Client: The target is a DUF6957 domain-containing protein from Gammaproteobacteria: MTDDEALKFMRNKRLNVEFCLVRDWIWIDLNVTPAQLAELEKTRRQPVIIFSHRVIYDSMRRWDVGDLVRTSLLHEFRDGFLFQTLNTDYVLLGEGMRKRVALETVGRIFF

The starting nanobody, numbered sequentially along its chain, is: DVQLVESGGGLVQPGGSLRLSCAASESIFSDLFLAWYRQGPGEQRELVAVITFFGLQFYADSVKGRFTISRDNAKNMVYLLMSNLRPEDTAVYYCNRLFERPWGQGTQVTVSS

Backbone model:
Amino acid sequence: MTDDEALKFMRNKRLNVEFCLVRDWIWIDLNVTPAQLAELEKTRRQPVIIFSHRVIYDSMRRWDVGDLVRTSLLHEFRDGFLFQTLNTDYVLLGEGMRKRVALETVGRIFF
Amino acid sequence: DVQLVESGGGLVQPGGSLRLSCAASESIFSDLFLAWYRQGPGEQRELVAVITFFGLQFYADSVKGRFTISRDNAKNMVYLLMSNLRPEDTAVYYCNRLFERPWGQGTQVTVSS
């Protein structure tokens, strides 16, 4: 799916949802305890986030080209490309990477 | 859609302590990563501390052992307790979801004798 095709697809949806198109994304599974998982499930969230340095478009204009995007936790992944959080649909364009990271280790990435 | 309000800054002597507060909406507060940043005069904004939704804390090396990030889930508040303050801690301090925009106005901390 090209950038323009994805943009047109998301604009033709009739839902009032903010969306963001990203490339070169990294799917991160977070290792959490069973208690932490249960806490997330109470609010319909899964221990998964996406990082990307390549924002194509952001309907809320939160990021500029080249900014690091970090999503909220996954609510539902649909159609093989639609990473839905509770507040934003992220369209995962092209190829990406998948990693599993301990919650304790993820903080080291930030500093 | 959401407001972040930083407060608690002020003028303090070296070695002193100060507690910064961040009031956040429920949607911001439920985010996995909440953070404090700071920007000194003529400097780039830098990440100071991160707290997860589950209470795990991470710090920049420059503030480890002196600063404590915490959260109060009942009040939707994030705090930064700063102890043993140094002149180089002088900056405007901002809270936000990690790597998110826009920024609030921040709160000024000035450490000077």

Consultant: Every structure and binding effect discussed here is computed rather than measured.

Client: The first mutant carries Phe54His and Phe99Ile. In the nanobody's CDR2, Phe54 packs against target Gln36, Glu39, Leu40 and Leu103. In CDR3, Phe99 lies against target Phe51, Leu68, Arg70 and Phe110, with a backbone hydrogen bond to Trp63. What happens?

Consultant: A large predicted loss, so the starting design remains the incumbent, the best so far. The mutant has no reliable placement, leaving no new contacts to read. A more polar histidine may suit the target's leucines poorly, but either mutation could be responsible.

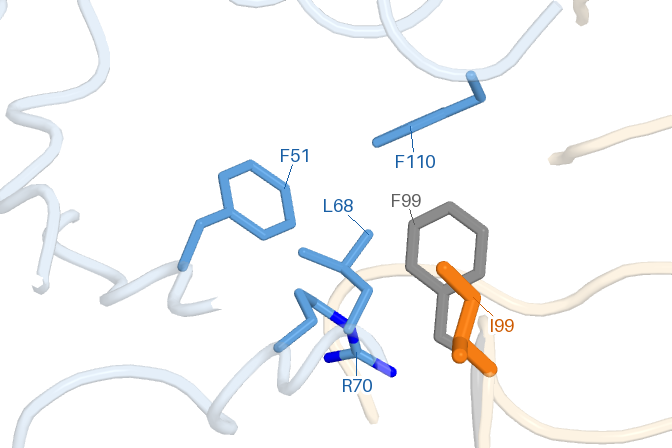
Phe99Ile overlaid on the earlier pose near target Phe51, Leu68, Arg70 and Phe110, with the old side chain gray, the new one orange and target residues blue. Dashes in these pictures mark polar contacts in a single prediction; the description keeps to bonds found in a majority of the models.

Client: What about Phe33Met? This CDR1 ring rests on target Arg70, Val106 and Phe110.

Consultant: That gives a predicted loss. Methionine keeps only Phe110, and the nanobody shifts, making some new contacts but losing the salt bridge from its Asp31 to target Arg70. A flexible chain probably braces this site less well than a broad, rigid ring.

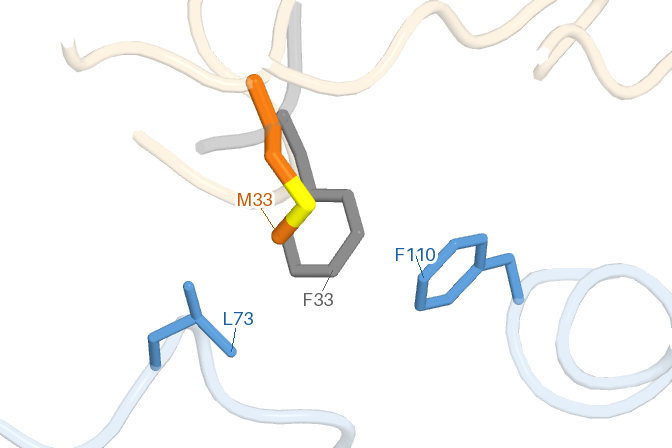
Phe33Met near target Leu73 and Phe110, with the old binder overlaid on the new pose.

Client: And Asp31Arg, also in CDR1? The aspartate forms that salt bridge with target Arg70 and hydrogen-bonds to Ser72.

Consultant: The result is a predicted loss, with no dependable pose. Reversing the charge puts a positive group beside the target's arginine, which plausibly turns attraction into repulsion.

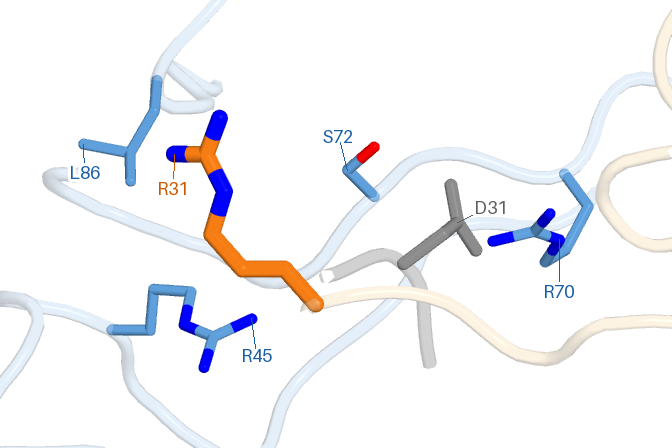
Asp31Arg overlaid on the earlier pose near target Arg45, Arg70, Ser72 and Leu86.

Client: Next come Leu56Thr and Phe99Leu. Leu56, in CDR2, packs on target Leu103 and Glu104, while Phe99 has its contacts with Phe51, Trp63, Leu68, Arg70 and Phe110.

Consultant: Together they bring a predicted gain and become the incumbent. Thr56 only grazes its old partners, and Leu99 keeps target Leu68, Arg70 and Phe110. Nanobody Phe33 now reaches target Ile49 too. Smaller side chains may let the surfaces settle together, though neither mutation can be credited alone.

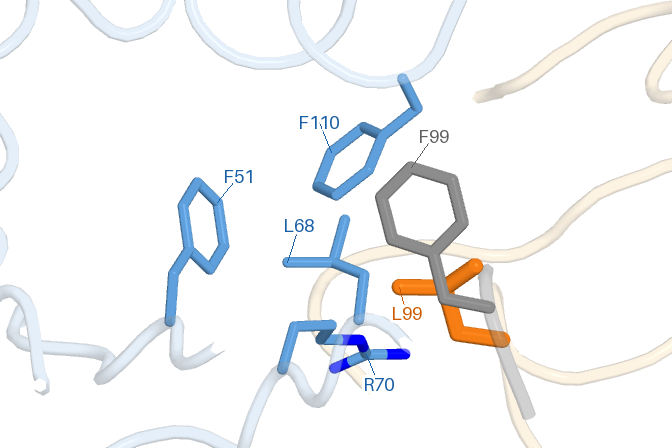
Phe99Leu with target Phe51, Leu68, Arg70 and Phe110.

Client: How does Leu98Tyr fare? This CDR3 leucine touches target Phe110 and has a backbone hydrogen bond with Arg70.

Consultant: It comes out as a predicted loss. Tyrosine packs on both target residues, but the hydrogen bond goes and nanobody Leu99 loses touch with Phe110. The larger ring may crowd the loop out of position.

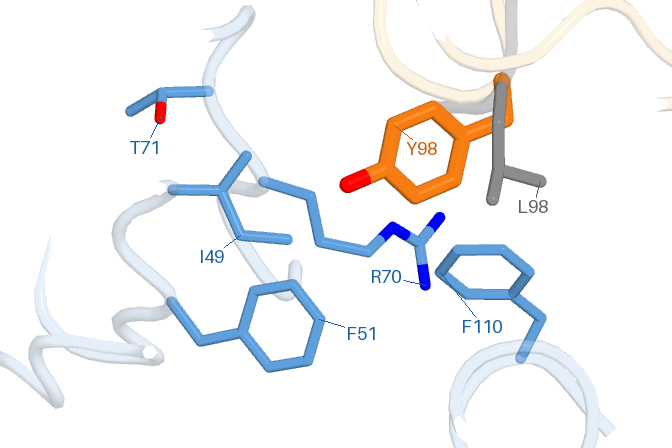
Leu98Tyr with target Ile49, Phe51, Arg70, Thr71 and Phe110.

Client: What does Tyr59Lys do in CDR2, where the tyrosine just brushes target Phe111?

Consultant: The prediction is essentially unchanged, and the incumbent stays. Lysine brushes Phe111 just as lightly, suggesting that this side chain contributes little to the interface.

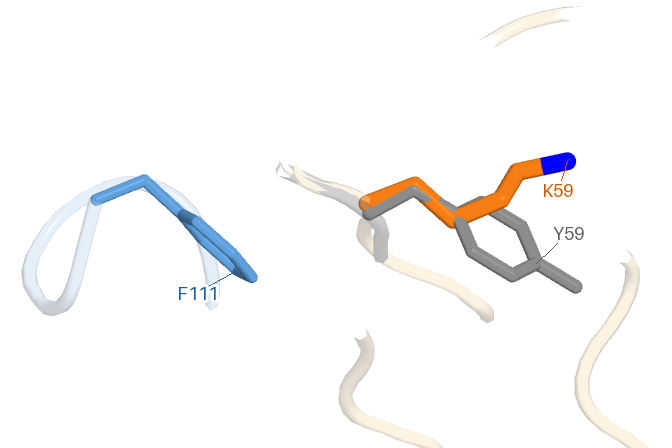
Tyr59Lys beside target Phe111.

Client: Now Leu99Asn. The incumbent's leucine sits against target Leu68, Arg70 and Phe110.

Consultant: This is a predicted gain, and Asn99 is carried forward. It gives up that packing and only skims target Arg62, Trp63 and Asp67. Around it, nanobody Glu100 gains contact with target Arg62, and Arg97 takes over from Leu98 in forming a backbone hydrogen bond with target Arg70, despite their like charges. The benefit probably comes from a rearranged CDR3 more than from asparagine's own contacts.

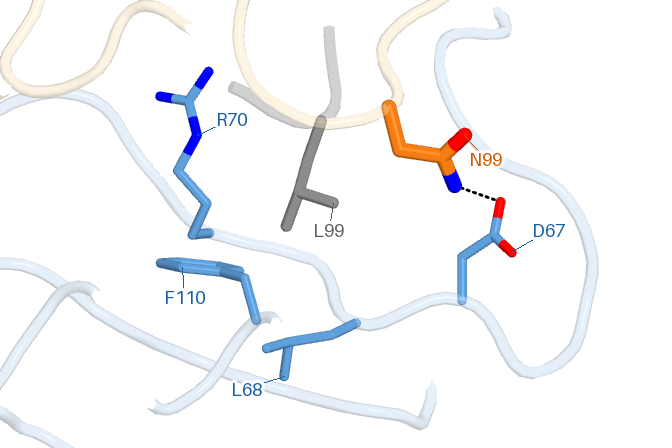
Leu99Asn with target Asp67, Leu68, Arg70 and Phe110.

Client: Take Phe33Val with Phe53Ala. Phe33 now spans target Ile49, Arg70, Val106 and Phe110, and Phe53, in CDR2, leans on target Glu39.

Consultant: The pair produces a predicted loss. Val33 retains only Arg70, and Ala53 has no lasting contact. Valine is probably too short to cover the hydrophobic patch, which agrees with the methionine result, although Ala53 could share the blame.

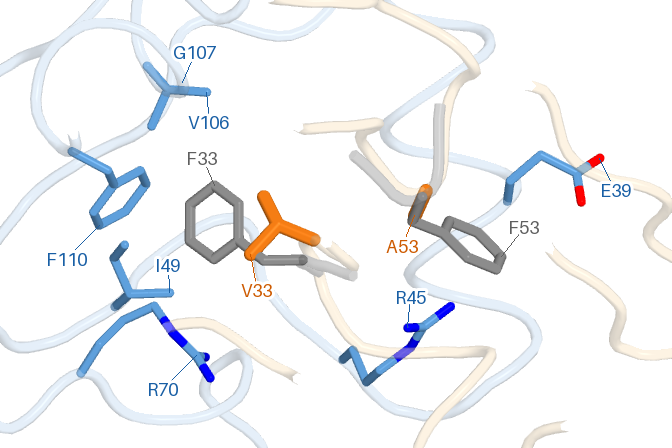
Phe33Val and Phe53Ala with target Glu39, Ile49, Arg70, Val106 and Phe110.

Client: And Thr56Ile? The threonine makes only glancing contact with target Leu103 and Glu104.

Consultant: There is no appreciable predicted change, so threonine stays. Isoleucine restores packing on both residues, yet that contact seems to be worth little.

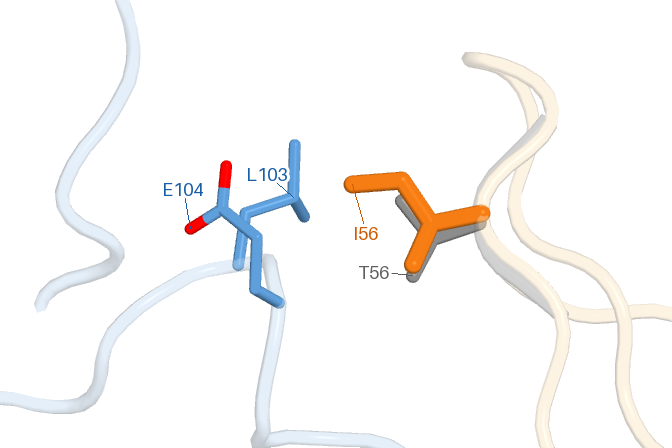
Thr56Ile with target Leu103 and Glu104.

Client: What about Phe54Gln plus Phe58Asp in CDR2? Phe54 touches target Gln36, Leu40 and Leu103. Phe58 lies along target Glu104, Thr105, Gly107, Arg108 and Phe111.

Consultant: The predicted loss is large. Gln54 hardly reaches Gln36, and Asp58 keeps only Gly107 and Phe111. The pose shifts, breaking the nanobody's CDR1 bonds to target Arg45, Arg70 and Ser72. Polar side chains likely cannot replace the broad nonpolar surfaces of these rings, though their separate effects are unknown.

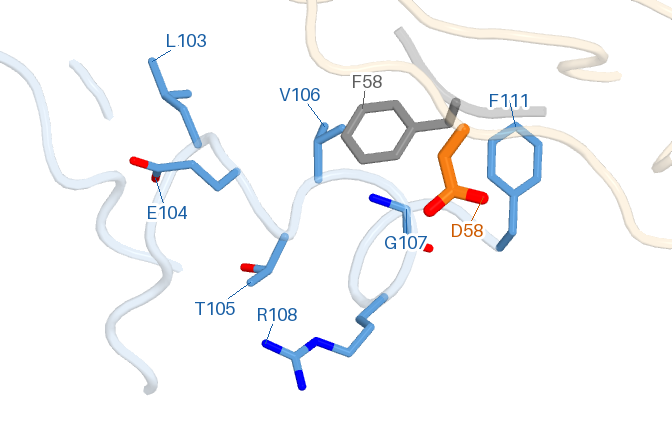
Phe58Asp along target Leu103 to Arg108 and Phe111.

Client: Suppose we pair Phe58Trp with Glu100Leu. Phe58 covers that same stretch, while Glu100, in CDR3, packs on target Arg62 and Trp63 and forms a salt bridge with Arg70.

Consultant: Here the models give a large predicted loss and settle on no convincing pose. Tryptophan may be too bulky against the target helix at Gly107, and leucine cannot form the salt bridge. Either or both could matter.

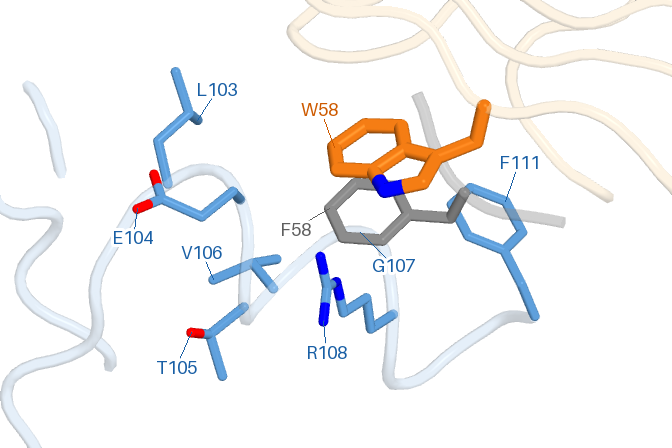
Phe58Trp along target Leu103 to Arg108 and Phe111.

Client: How about Arg97Ser and Glu100Trp? Arg97, in CDR3, has its backbone hydrogen bond with target Arg70, and Glu100 contacts Arg62, Trp63 and Arg70.

Consultant: They amount to a predicted loss. Ser97 makes no stable contact, while Trp100 still packs on Arg62 and Trp63 but offers no charge to Arg70. Nanobody Asp31 also leaves Arg70 for target Arg45. Stripping Arg70 of its partners is a likely cause, shared in unknown measure between the mutations.

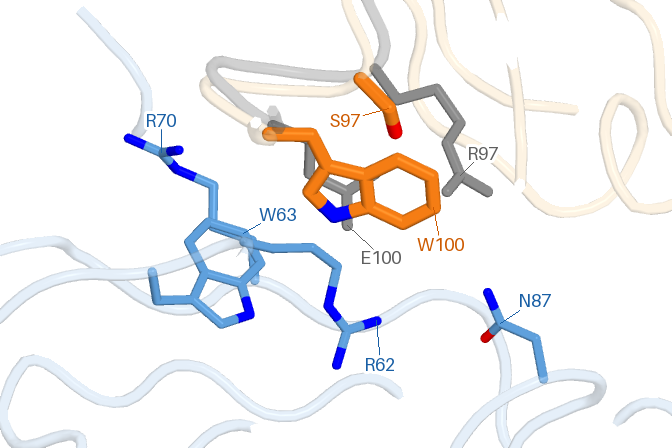
Arg97Ser and Glu100Trp with target Arg62, Trp63, Arg70 and Asn87.

Client: Next are Val50Ile and Arg101Lys. Val50, in CDR2, touches target Phe111. Arg101, in CDR3, hydrogen-bonds to the backbone of target Arg61, packs and pairs backbones with Arg62, and forms a salt bridge with Asp64.

Consultant: A predicted gain makes this mutant the incumbent. Ile50 reaches target Gly107 and Phe110 as well as Phe111. Lys101 drops the Arg61 bond but keeps the rest. Isoleucine's extra carbon plausibly fills space beside the target's aromatic rings, though the two mutations are not tested apart.

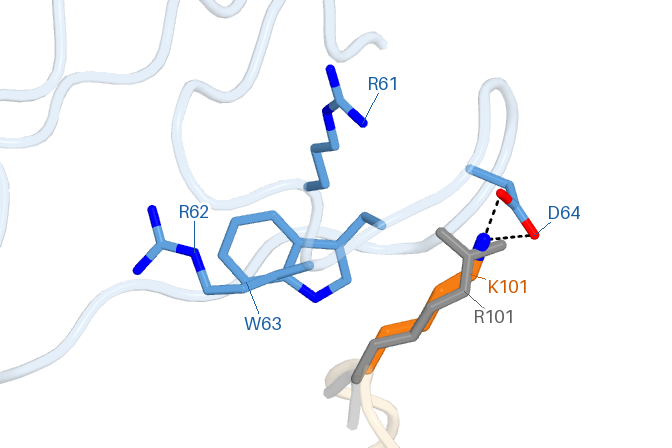
Arg101Lys with target Arg61, Arg62, Trp63 and Asp64.

Client: What of Phe54Glu with Leu98Val? Phe54 rests on target Gln36, Leu40 and Leu103, and Leu98 on target Phe110.

Consultant: That combination suffers a large predicted loss. Val98 still touches Phe110. Glu54 packs on and hydrogen-bonds to Gln36 but loses both leucines, and nanobody Arg97 loses its bond to target Arg70. An acid probably fits poorly among leucines and near target Glu39. Each mutant replacing Phe54 fares much worse, though always with a second mutation present.

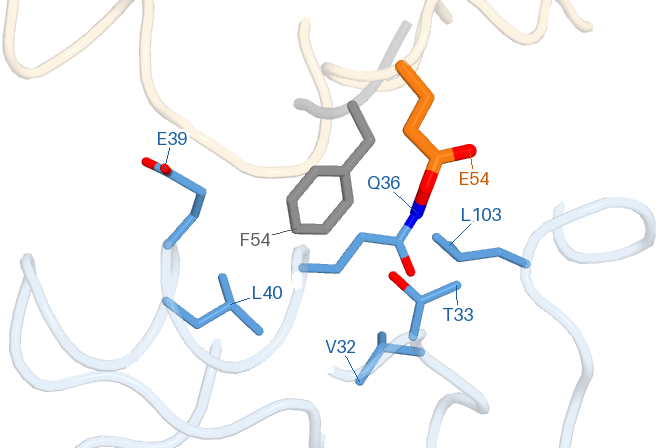
Phe54Glu with target Val32, Gln36, Glu39, Leu40 and Leu103.

Client: And Leu32Phe with Phe53Gly? Leu32, in CDR1, packs against target Ile49 and Leu73, and Phe53 against target Glu39 and Leu40.

Consultant: The predicted outcome is about level, so neither is kept. Phe32 touches Leu73 and Leu103, while Gly53 holds no contact. Nanobody Ser30 and Asp31 lose their polar bonds, but its Phe29 picks up target Thr43 and Arg45. The new packing may offset those losses, and the ring at 53 appears dispensable here.

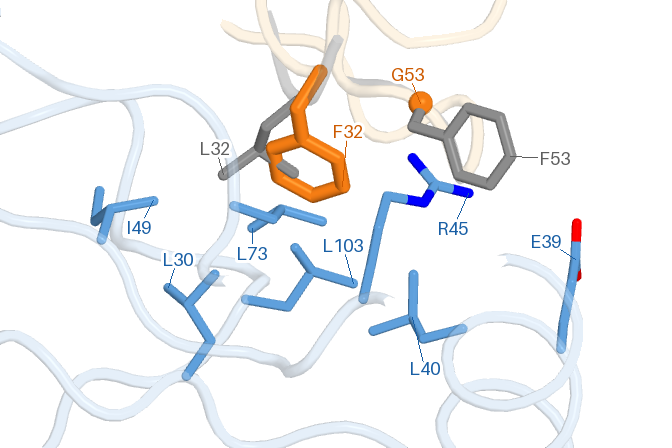
Leu32Phe and Phe53Gly with target Glu39, Leu40, Ile49, Leu73 and Leu103.

Client: Consider Ser30Val and Arg97Lys. Ser30, in CDR1, has a backbone hydrogen bond with target Arg45. Arg97 has one with target Arg70, close to that residue's positive charge.

Consultant: Predicted binding holds steady, and the incumbent stands. Both hydrogen bonds survive, presumably because they rely on the main chain. Lys97 no longer shows the close approach of like charges, but the pair gains nothing evident from that.

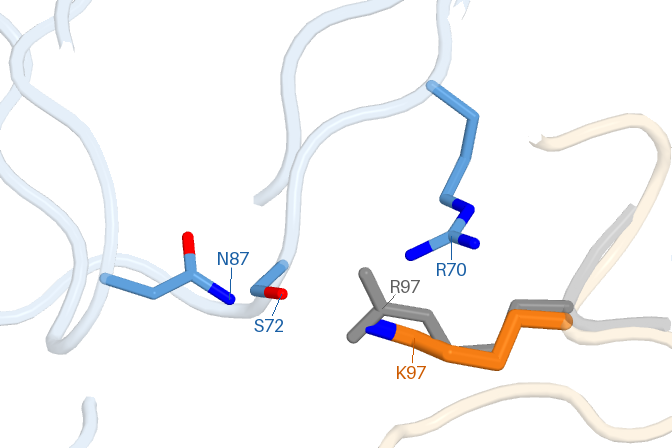
Arg97Lys with target Arg70, Ser72 and Asn87.

Client: What happens with Phe53Leu and Asn99Gly? Phe53 lies on target Glu39 and Leu40, and Asn99 now has a backbone hydrogen bond with target Trp63.

Consultant: Neither a gain nor a loss is predicted, so the incumbent remains. Leu53 lightly touches target Leu40 and Arg45, and Gly99 skims Arg62 and Trp63. This suggests that the earlier gain at 99 owed more to removing leucine than to adding asparagine.

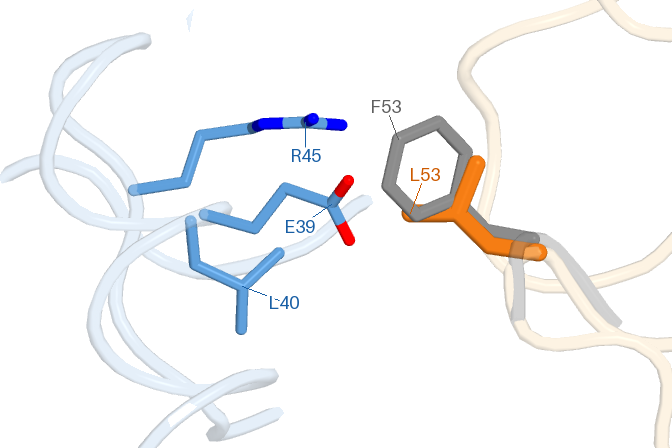
Phe53Leu with target Glu39, Leu40 and Arg45.

Client: Then there is Asp31Trp with Phe33Leu. Asp31 bonds to target Arg70 and Ser72, and Phe33 covers target Ile49, Arg70, Val106 and Phe110.

Consultant: A large predicted loss follows. Trp31 finds no consistent partner, and Leu33 keeps only Phe110. Mutating either position alone has already given a predicted loss, so losing the acid and losing the ring probably both contribute.

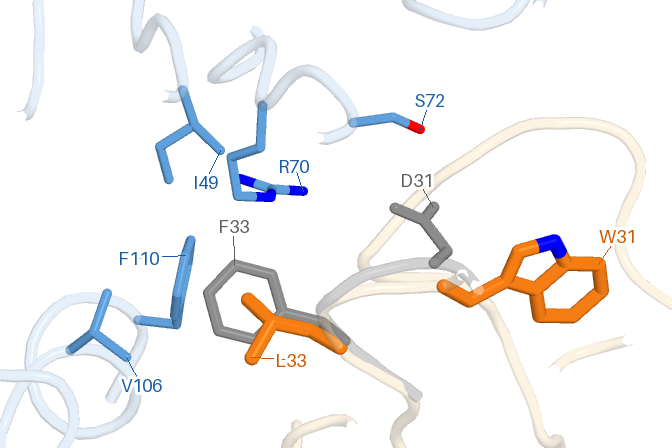
Asp31Trp and Phe33Leu with target Ile49, Arg70, Ser72, Val106 and Phe110.

Client: How do Tyr59Asn and Leu98Lys fare? In the incumbent, Tyr59 has a backbone hydrogen bond with target Arg108, and Leu98 packs on target Phe110.

Consultant: They register a predicted loss. Asn59 merely grazes target Phe111. Lys98 leaves Phe110, packs on target Arg70 and hydrogen-bonds with Trp63 and Ser72, but comes close to the positive Arg62. Nanobody Glu100 loses its salt bridge to Arg70. Adding positive charge among these arginines is a likely problem, although Asn59 may contribute.

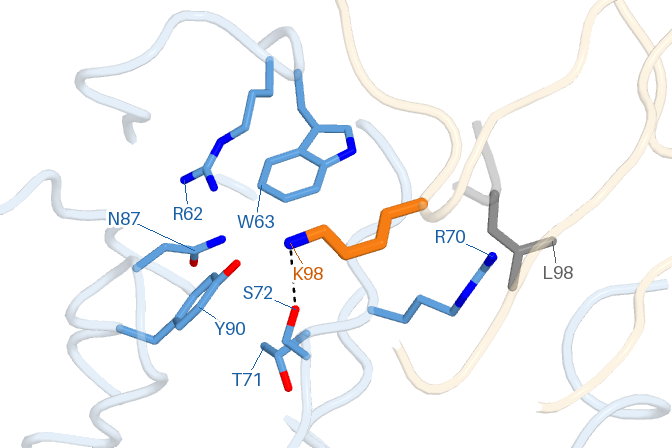
Leu98Lys with target Arg62, Trp63, Arg70, Ser72 and Asn87.

Client: Which design comes out best overall?

Consultant: The one carrying Val50Ile, Leu56Thr, Phe99Asn and Arg101Lys, which shows a large predicted gain over the start and a confidently modelled interface: DVQLVESGGGLVQPGGSLRLSCAASESIFSDLFLAWYRQGPGEQRELVAIITFFGTQFYADSVKGRFTISRDNAKNMVYLLMSNLRPEDTAVYYCNRLNEKPWGQGTQVTVSS

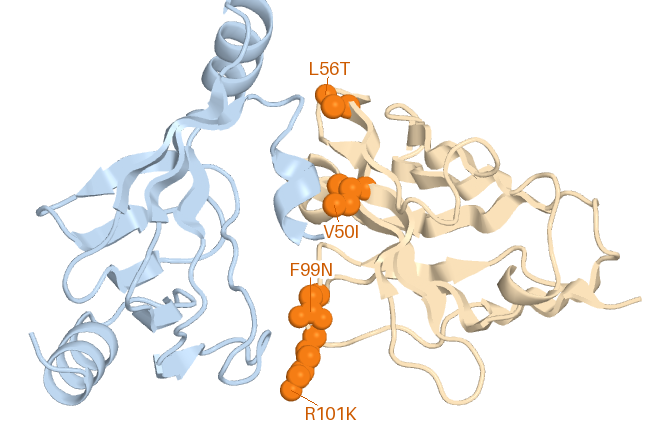
The final complex, with the target pale blue, the nanobody pale orange and side chains that differ from the start as orange spheres.

Client: So what does this target want from a binder?

Consultant: The predictions favor nonpolar side chains over its hydrophobic patches. Nanobody Phe33 covers target Ile49, Val106 and Phe110; Phe54 meets target Leu40 and Leu103; and Phe58 lies along the stretch from target Glu104 to Phe111. Nanobody Leu47, Ile50 and Leu98 add aliphatic packing around target Phe110 and Phe111.

They also favor complementary charges: acids at nanobody positions 31 and 100 for target Arg70, and a positive residue at 101 for target Asp64. Position 99 does best with asparagine or glycine, while 30, 53 and 56 appear tolerant.

The changes to avoid are smaller or more flexible side chains at 33, positive charge at 31 and tyrosine at 98. With less certainty, since they come from paired mutations, the predictions also disfavor polar residues at 54 or 58, tryptophan at 58, lysine at 98 and removing the acid at 100.